Researcher: The nanobody covers a patch of strands, helices and loops on the T6SS immunity protein Tdi1 C-terminal domain-containing protein from Alphaproteobacteria, where acidic side chains mix with hydrophobic ones.

The target sequence is MFETFRQNFPIESRAPTDGNPLLNTRIPGLNELLDSFGGASFKQGLYRIIRAQDLAAWNARVNLGFPEAAGRITCFGYDWQGTAFAVDSERLEEGQPGVLMFEPGTGEILEIPANIETFHDALVIENPDAALTANIYVEDWLASGGAQPAYDQCIGYKKPLFLGGEDDISNQELTDLEVYWHIMGQVMAKVKGLPPGTPVDLKGS

The starting nanobody is DVQLVESGGGLVQPGGSLRLSCAASESIIRSRSMAWYRQGPGEQRELVAVINPFGIPTYADSVKGRFTISRDNAKNMVYLLMSNLRPEDTAVYYCNRDNGGPWGQGTQVTVSS

Predicted starting complex, target first:
Amino acid sequence: MFETFRQNFPIESRAPTDGNPLLNTRIPGLNELLDSFGGASFKQGLYRIIRAQDLAAWNARVNLGFPEAAGRITCFGYDWQGTAFAVDSERLEEGQPGVLMFEPGTGEILEIPANIETFHDALVIENPDAALTANIYVEDWLASGGAQPAYDQCIGYKKPLFLGGEDDISNQELTDLEVYWHIMGQVMAKVKGLPPGTPVDLKGS
Amino acid sequence: DVQLVESGGGLVQPGGSLRLSCAASESIIRSRSMAWYRQGPGEQRELVAVINPFGIPTYADSVKGRFTISRDNAKNMVYLLMSNLRPEDTAVYYCNRDNGGPWGQGTQVTVSS
């Protein structure tokens, strides 16, 4: 499994693992994905795969920002902007759990027409712009001299788009992944149910 | 700069059809969900339809079965085909990325006899 992915996404770096036994899930493809690629970074930080040891933290992180996903998802990867990818226990794609995409800077949840296998062996190869926002990363961010995110970093929005931030690299910065998700999750919780453009105090509750 | 230009609005009788168009930048159309919103007189702006980067549409309940959102990445265009129009569909229609961005001037749709 993942042979086409291996050929097109060579591992460029890998975060250290704690050496503990991997998860023994019944989720198709997840055990093999994390065993083979856990902690890997690809294409200058365009895409990263979660270490098995970080899985619980990632699930909790996404569930805090997107509580409607609680009990439904298992994360496996994230892109250069910190967008999370997870399997969805409530939907099938080609007979296996489908993929959801969670964007913390926009508040967007997308159903991706793929499962773990087809996401990696087809979609990210055939349509990296849709799946990973690769065109903006390469043609705008990196081309302007933007920093490549380390495993624990992402390129986040300075002002989230749901608060009127511009969809432009001038509104983006290298940031700590955990801090970014935490802040965006708190902001999303405050603005849910409010009319678009309502002023909000971002410094605290 | 991201530029979004809406067109195709007009005056139409109840039961009629219109096709709205949105010209968008290439970088946005290839990697972003695109949406149509509308704002009626004295109302808040509301989401009408979304099309994700994979071409999968989602609709507000009030327009399901009557409206069709589509995208043409080669032409950098998003469309909203509106059929069986009702007076309550009267609004200024805006195109934007989903959950994003500055707003254009919009295009007026007026449904009246």
């Amino acid at each position: 499994m993942f042979e086409t992915f291996r050929q097109n996404f060579p591992i460029e770096s890998r975060a250290p693992t704690d050496g503990n036994p991997l998860l023994n899930t019944r989720i198709p493809g997840l055990n093999e994905l994390l065993d083979s690629f856990g902690g890997a970074s690809f294409k200058q930080g365009l895409y990263r795969i979660i270490r098995a040891q970080d899985l619980a933290a990632w699930n909790a992180r996404v569930n805090l920002g997107f509580p409607e996903a609680a009990g439904r998802i298992t994360c496996f990867g994230y892109d250069w902007q910190g967008t999370a990818f997870a399997v969805d226990s409530e939907r099938l794609e080609e007979g296996q759990p489908g993929v959801l995409m969670f964007e913390p800077g926009t508040g967007e949840i997308l159903e991706i027409p793929a499962n773990i296998e087809t996401f990696h062996d087809a979609l990210v190869i055939e349509n990296p712009d849709a799946a990973l926002t690769a065109n903006i990363y390469v043609e705008d961010w990196l081309a302007s001299g933007g920093a490549q995110p380390a495993y624990d970093q992402c390129i986040g929005y300075k002002k989230p788009l749901f608060l009127g931030g511009e969809d432009d690299i001038s509104n983006q910065e290298l940031t700590d992944l955990e801090v970014y998700w935490h802040i965006m999750g708190q902001v999303m919780a405050k603005v849910k149910g409010l009319p678009p453009g309502t002023p909000v105090d971002l410094k605290g509750s | 700069d991201v530029q979004l230009v809406e067109s195709g609005g007009g005056l139409v009788q109840p039961g009629g059809s219109l096709r709205l168009s949105c010209a968008a930048s290439e970088s946005i159309i290839r990697s972003r969900s695109m949406a149509w919103y509308r704002q009626g007189p004295g109302e808040q702006r509301e989401l009408v339809a979304v099309i994700n980067p994979f071409g999968i549409p989602t609709y507000a309940d009030s327009v399901k079965g009557r409206f069709t959102i589509s995208r043409d990445n080669a032409k950098n265009m998003v469309y909203l085909l509106m059929s069986n129009l009702r007076p309550e569909d009267t609004a200024v229609y805006y195109c934007n990325r989903d959950n994003g961005g500055p707003w254009g001037q919009g295009t007026q749709v007026t449904v009246s006899s």

How do the two meet?

Modeller: Every structure and every gain, loss or tie described here is a computational estimate, not a measurement. Numbering runs sequentially along each chain, without an antibody scheme.

In the binder's CDR1, R30 pairs with target D129, and R32 pairs with target D167 while hydrogen-bonding to Y157. In CDR2, F54 lies against target I112, P113, L123, A130 and A131. CDR3 sits by target T106, E108, L161 and D167. Each candidate is made from, and compared with, the best design so far, the parent.

Researcher: What does D98T do in CDR3?

Modeller: It is predicted to strengthen binding. Binder D98 puts a negative charge close to E108, on a target strand, whereas the neutral threonine hydrogen-bonds to that glutamate. The pose shifts and binder R30 loses a salt bridge to target E139, but relief of the repulsion probably outweighs this. D98T is carried forward.

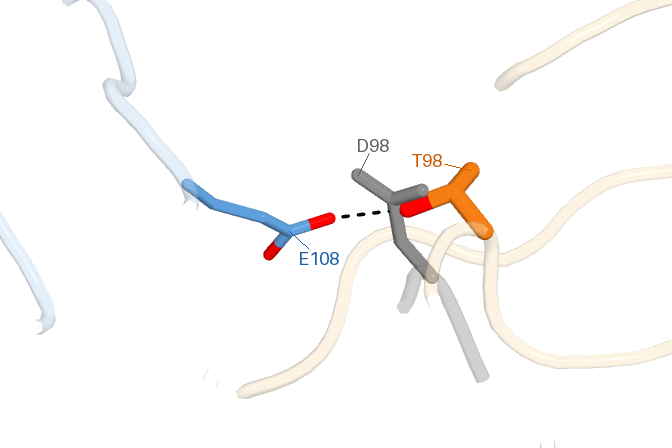
D98T beside target E108, with the old side chain gray, the new one orange and target residues blue. In every panel, a dashed line is a polar contact in that particular model; a bond that most other predictions lack is treated as absent in the text.

Researcher: And R32P, in CDR1?

Modeller: Predicted affinity is far lower. The arginine's bonds to target D167 and Y157 give way to a proline resting on E108 and L110. The binder moves, and its neighboring S27, I28 and R30 lose their contacts with target N135, I136 and D129, respectively. Proline cannot supply arginine's reach or charge, and it also constrains the backbone, so either effect could contribute.

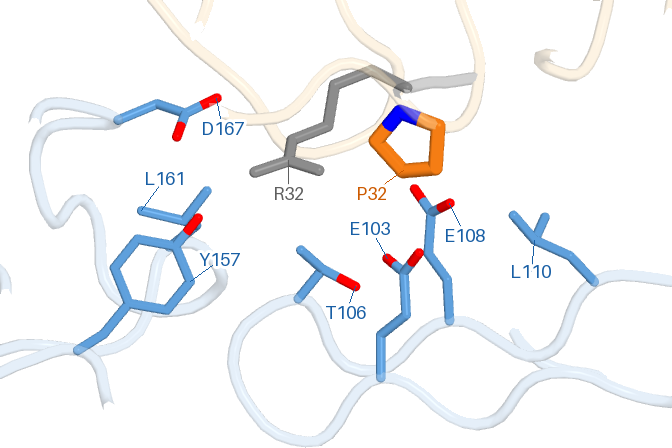
R32P with target residues including E108, L110, Y157 and D167.

Researcher: How does S31W fare, one position earlier?

Modeller: It scores below the parent. Binder S31 sits against target T133, but tryptophan only grazes that residue, D129, A130 and N135. In the shifted pose, binder R32 gains a salt bridge to target E103, while S27, I28 and P53 lose their hold on the target's N135, I136 and A130. The large ring seems to unseat its neighbors without finding a snug place itself.

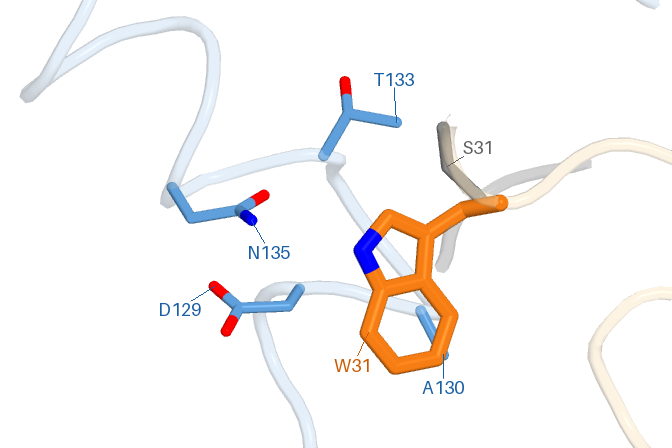
S31W with target D129, A130, T133 and N135.

Researcher: What about S31D?

Modeller: That edit is computed to be strongly unfavorable. Aspartate gives up the T133 contact and merely brushes target D129, A130 and N135. Again the pose changes, and binder S27 and I28 come away from their partners. Aspartate is small, so the likelier problem is its negative charge near target D129.

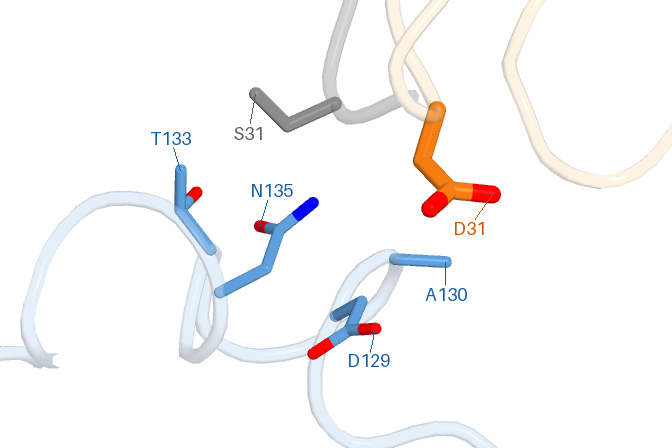
S31D with target D129, A130, T133 and N135.

Researcher: And S31F?

Modeller: Predicted affinity is about the same, and the parent stays. Phenylalanine leaves target T133 and has only a glancing contact with D167. As the binder repositions, its I29 settles against target D129, A130 and T133. That may offset the loss of I28's packing, R30's salt bridge and R32's hydrogen bond to target Y157. Bulk at this position can apparently be accommodated through rearrangement, though with no net gain.

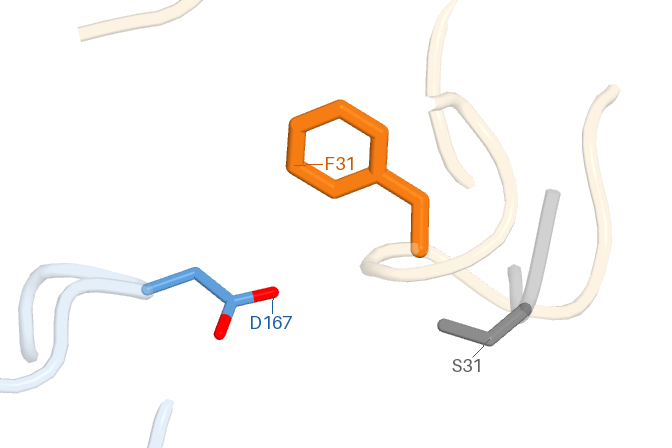
S31F with target D167, the old binder overlaid on the new pose.

Researcher: In CDR2, what happens with F54I?

Modeller: It is predicted to weaken binding greatly. Phenylalanine spans the hydrophobic patch formed by target I112, P113, L123, A130 and A131, and isoleucine retains only P113. The pose shifts, and new hydrogen bonds from binder S27 and S31 to target E139 and N135 do not compensate. A shorter, branched side chain seems unable to cover the surface that the flat ring does.

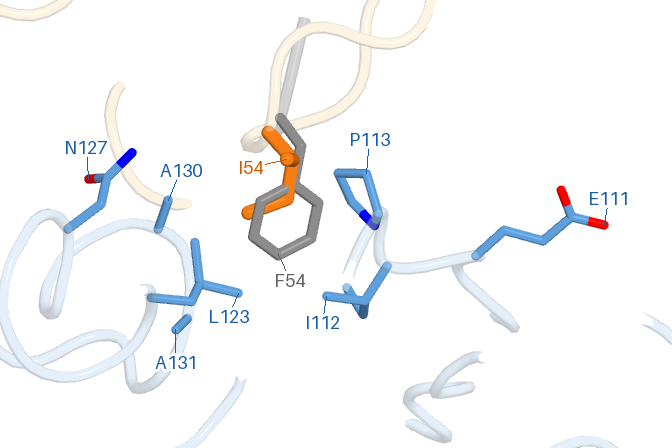
F54I with target residues including I112, P113, L123, A130 and A131.

Researcher: What comes of the paired CDR1 edits S31A/S33K?

Modeller: Together they are predicted to improve binding. Alanine keeps the contact that serine has with target T133. Binder S33 scarcely reaches target E108 and L110, but lysine lies along both, forms a salt bridge with E108 and hydrogen-bonds to the backbone of I109. Binder R97 loses its salt bridge to target D167. A long, positive side chain plausibly suits this strand, with its neighboring acidic and greasy residues, but neither edit appears alone, so the credit belongs to the pair. Both join D98T in the parent.

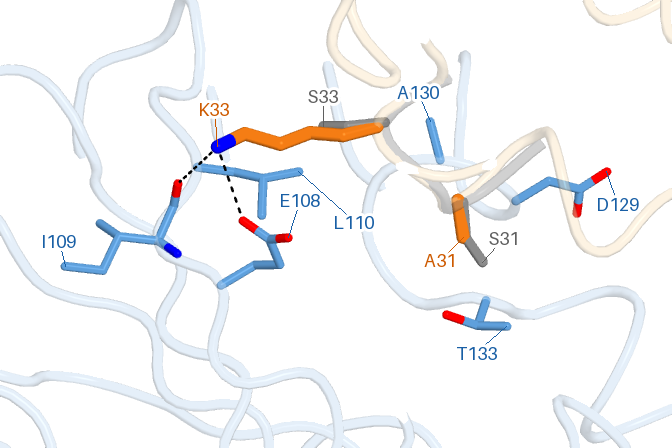
S31A/S33K with target residues including E108, I109, L110 and T133.

Researcher: From that parent, what does A31M do?

Modeller: Predicted affinity is lower. Alanine touches target T133, while methionine finds no stable partner. The pose shifts and binder I29 gains packing on target D129 and A130, but S27 loses its hydrogen bond to N135. The binder's framework residue D1 also loses its backbone hydrogen bond to target D168, and its charge ends up near E166. Unlike with phenylalanine, the rearrangement apparently costs more than it returns.

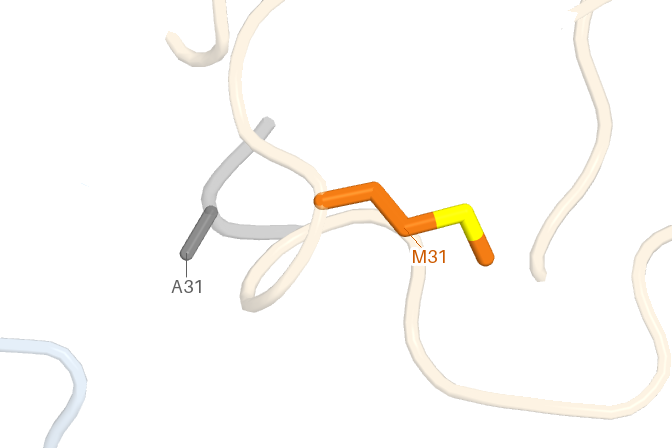
A31M, with the old binder overlaid on the new pose and no target residue close enough to be drawn.

Researcher: Back in CDR3, how does T98V compare?

Modeller: It scores level with the parent, so threonine stays. Valine has a similar shape but no hydroxyl, and the hydrogen bond to target E108 fades to a faint contact. Elsewhere, binder R97 regains its salt bridge to target D167, while D1 comes near the like charge of E166. The tie suggests that D98T helps mainly by removing a negative charge, with the hydrogen bond dispensable.

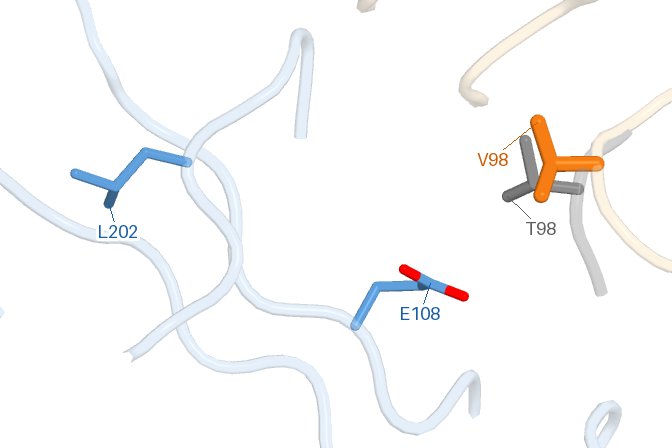
T98V with target E108 and L202.

Researcher: What is the outcome for F54H?

Modeller: It scores far below the parent. No reliable pose emerges, so there are no new contacts to compare with the old ones. Histidine is aromatic but smaller and more polar than phenylalanine, and a poor match to the hydrophobic patch is a reasonable guess.

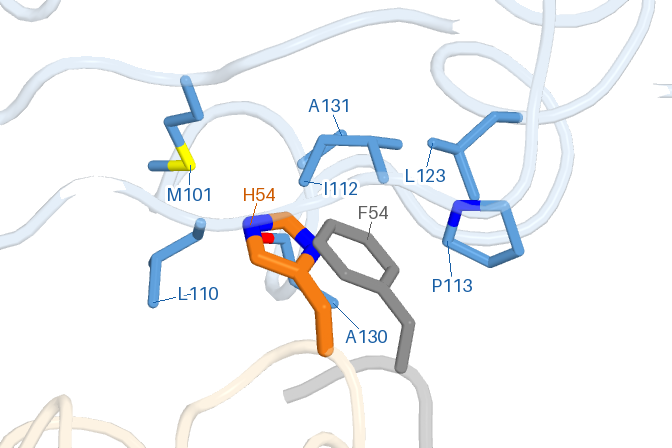
F54H with target residues including I112, P113, L123, A130 and A131.

Researcher: And R30F, in CDR1?

Modeller: It is predicted to impair binding severely. Arginine both lies against target D129 and pairs with its charge, whereas phenylalanine makes no lasting contact. The binder also loses the hydrogen bonds from D1 and S27 to target D168 and N135, and P53's contact with A130. New contacts from binder R32 to target T106 and from R97 to D167 do not make up for this. The ring may disturb the surrounding interface.

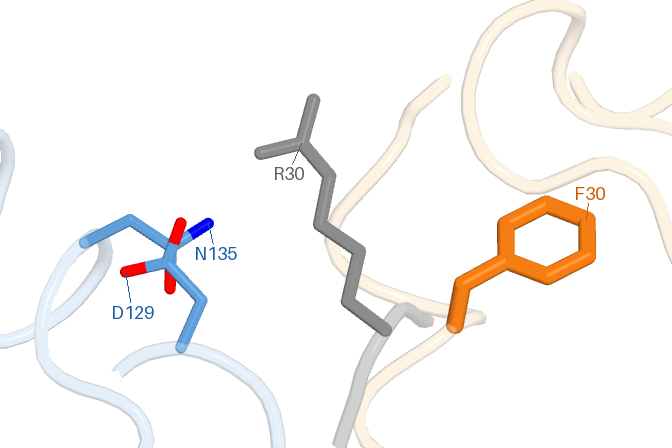
R30F with target D129 and N135.

Researcher: What does F54L give?

Modeller: Predicted affinity is much lower. Leucine holds on to target I112, L123 and A130 but misses P113 and A131. Binder K33 also loses its contacts with target L110 and the I109 backbone. Taken with isoleucine and histidine, this suggests that the patch needs phenylalanine's combination of breadth and hydrophobicity.

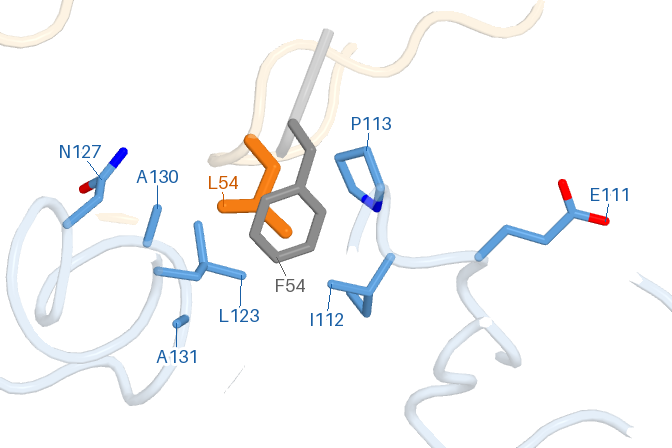
F54L with target residues including I112, P113, L123, A130 and A131.

Researcher: How about R30G?

Modeller: It is computed to be roughly neutral, and the parent is kept. Glycine gives up the salt bridge and packing with target D129 and only skims A130, while binder R97 regains its bridge to target D167. So the R30 salt bridge appears expendable, and the cost of R30F more likely comes from adding the ring than from removing the charge.

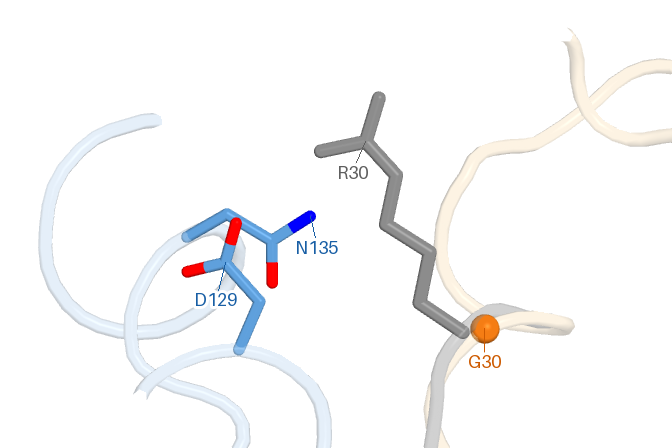
R30G with target D129 and N135.

Researcher: What happens with N99F, in CDR3?

Modeller: This candidate scores above the parent. Asparagine touches target T106 and hydrogen-bonds to its backbone. Phenylalanine loses that bond but spreads across T106, E108 and L161, and its own backbone hydrogen-bonds to E108. Binder R32 and R97 gain salt bridges to target E103 and D167, respectively, while K33 loses its bridge to E108 and R97 leaves L161. The ring probably helps by covering the leucine and the nonpolar parts of the threonine and glutamate. N99F is carried forward.

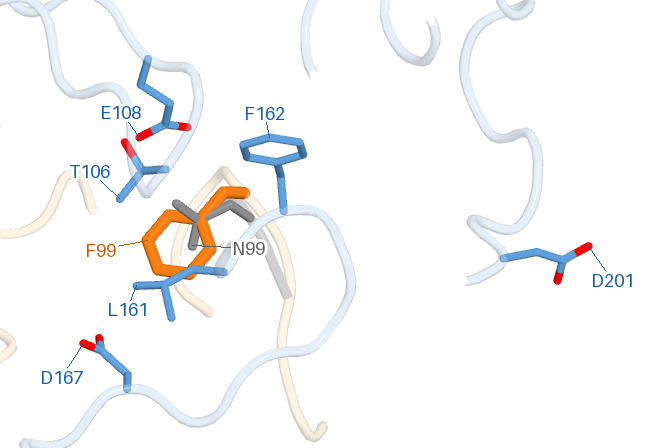
N99F with target residues including T106, E108 and L161.

Researcher: And P53S, in CDR2?

Modeller: It is predicted to weaken binding sharply. Proline rests against target L110 and A130, which serine hardly reaches. The binder shifts, its R30 finds target I136 and Y157, and D1 and S27 lose their hydrogen bonds to the target. Proline likely provides both nonpolar contact and a rigid backbone that positions the adjacent F54.

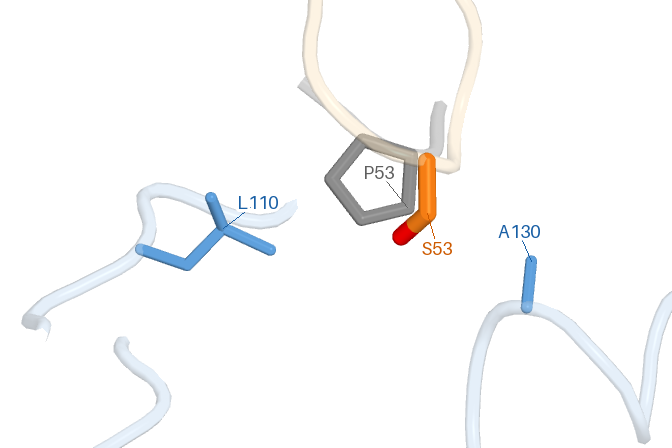
P53S with target L110 and A130.

Researcher: Which design is best overall?

Modeller: The one carrying S31A/S33K/D98T/N99F. Its predicted affinity is far higher than that of the starting nanobody, and its interface is modelled with confidence.

Its sequence is DVQLVESGGGLVQPGGSLRLSCAASESIIRARKMAWYRQGPGEQRELVAVINPFGIPTYADSVKGRFTISRDNAKNMVYLLMSNLRPEDTAVYYCNRTFGGPWGQGTQVTVSS

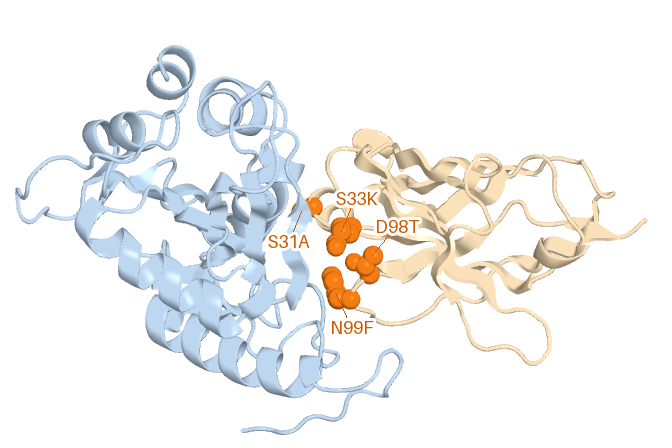
The whole final complex, with the target pale blue, the binder pale orange and the side chains that differ from the start as orange spheres.

Researcher: What does this target want from a binder?

Modeller: The predictions favor a hydrophobic anchor in CDR2, with F54 covering the target patch around I112, P113 and L123, and P53 against L110 and A130. They favor another ring at binder position 99, over target T106, E108 and L161.

Around these, they favor positive or neutral side chains facing the target's acids. Binder R32 reaches target E103, Y157 and D167, and K33, supported only together with A31, lies along the E108 to L110 strand. Position 98 does best uncharged, as either threonine or valine. Position 30 accepts arginine or glycine, and a small neutral residue is the safest choice at 31.

They disfavor aspartate at binder positions 31 and 98, near target D129 and E108, as well as tryptophan or methionine at 31, phenylalanine at 30, proline at 32 and serine at 53. At 54, even isoleucine, leucine and histidine carry a large predicted cost.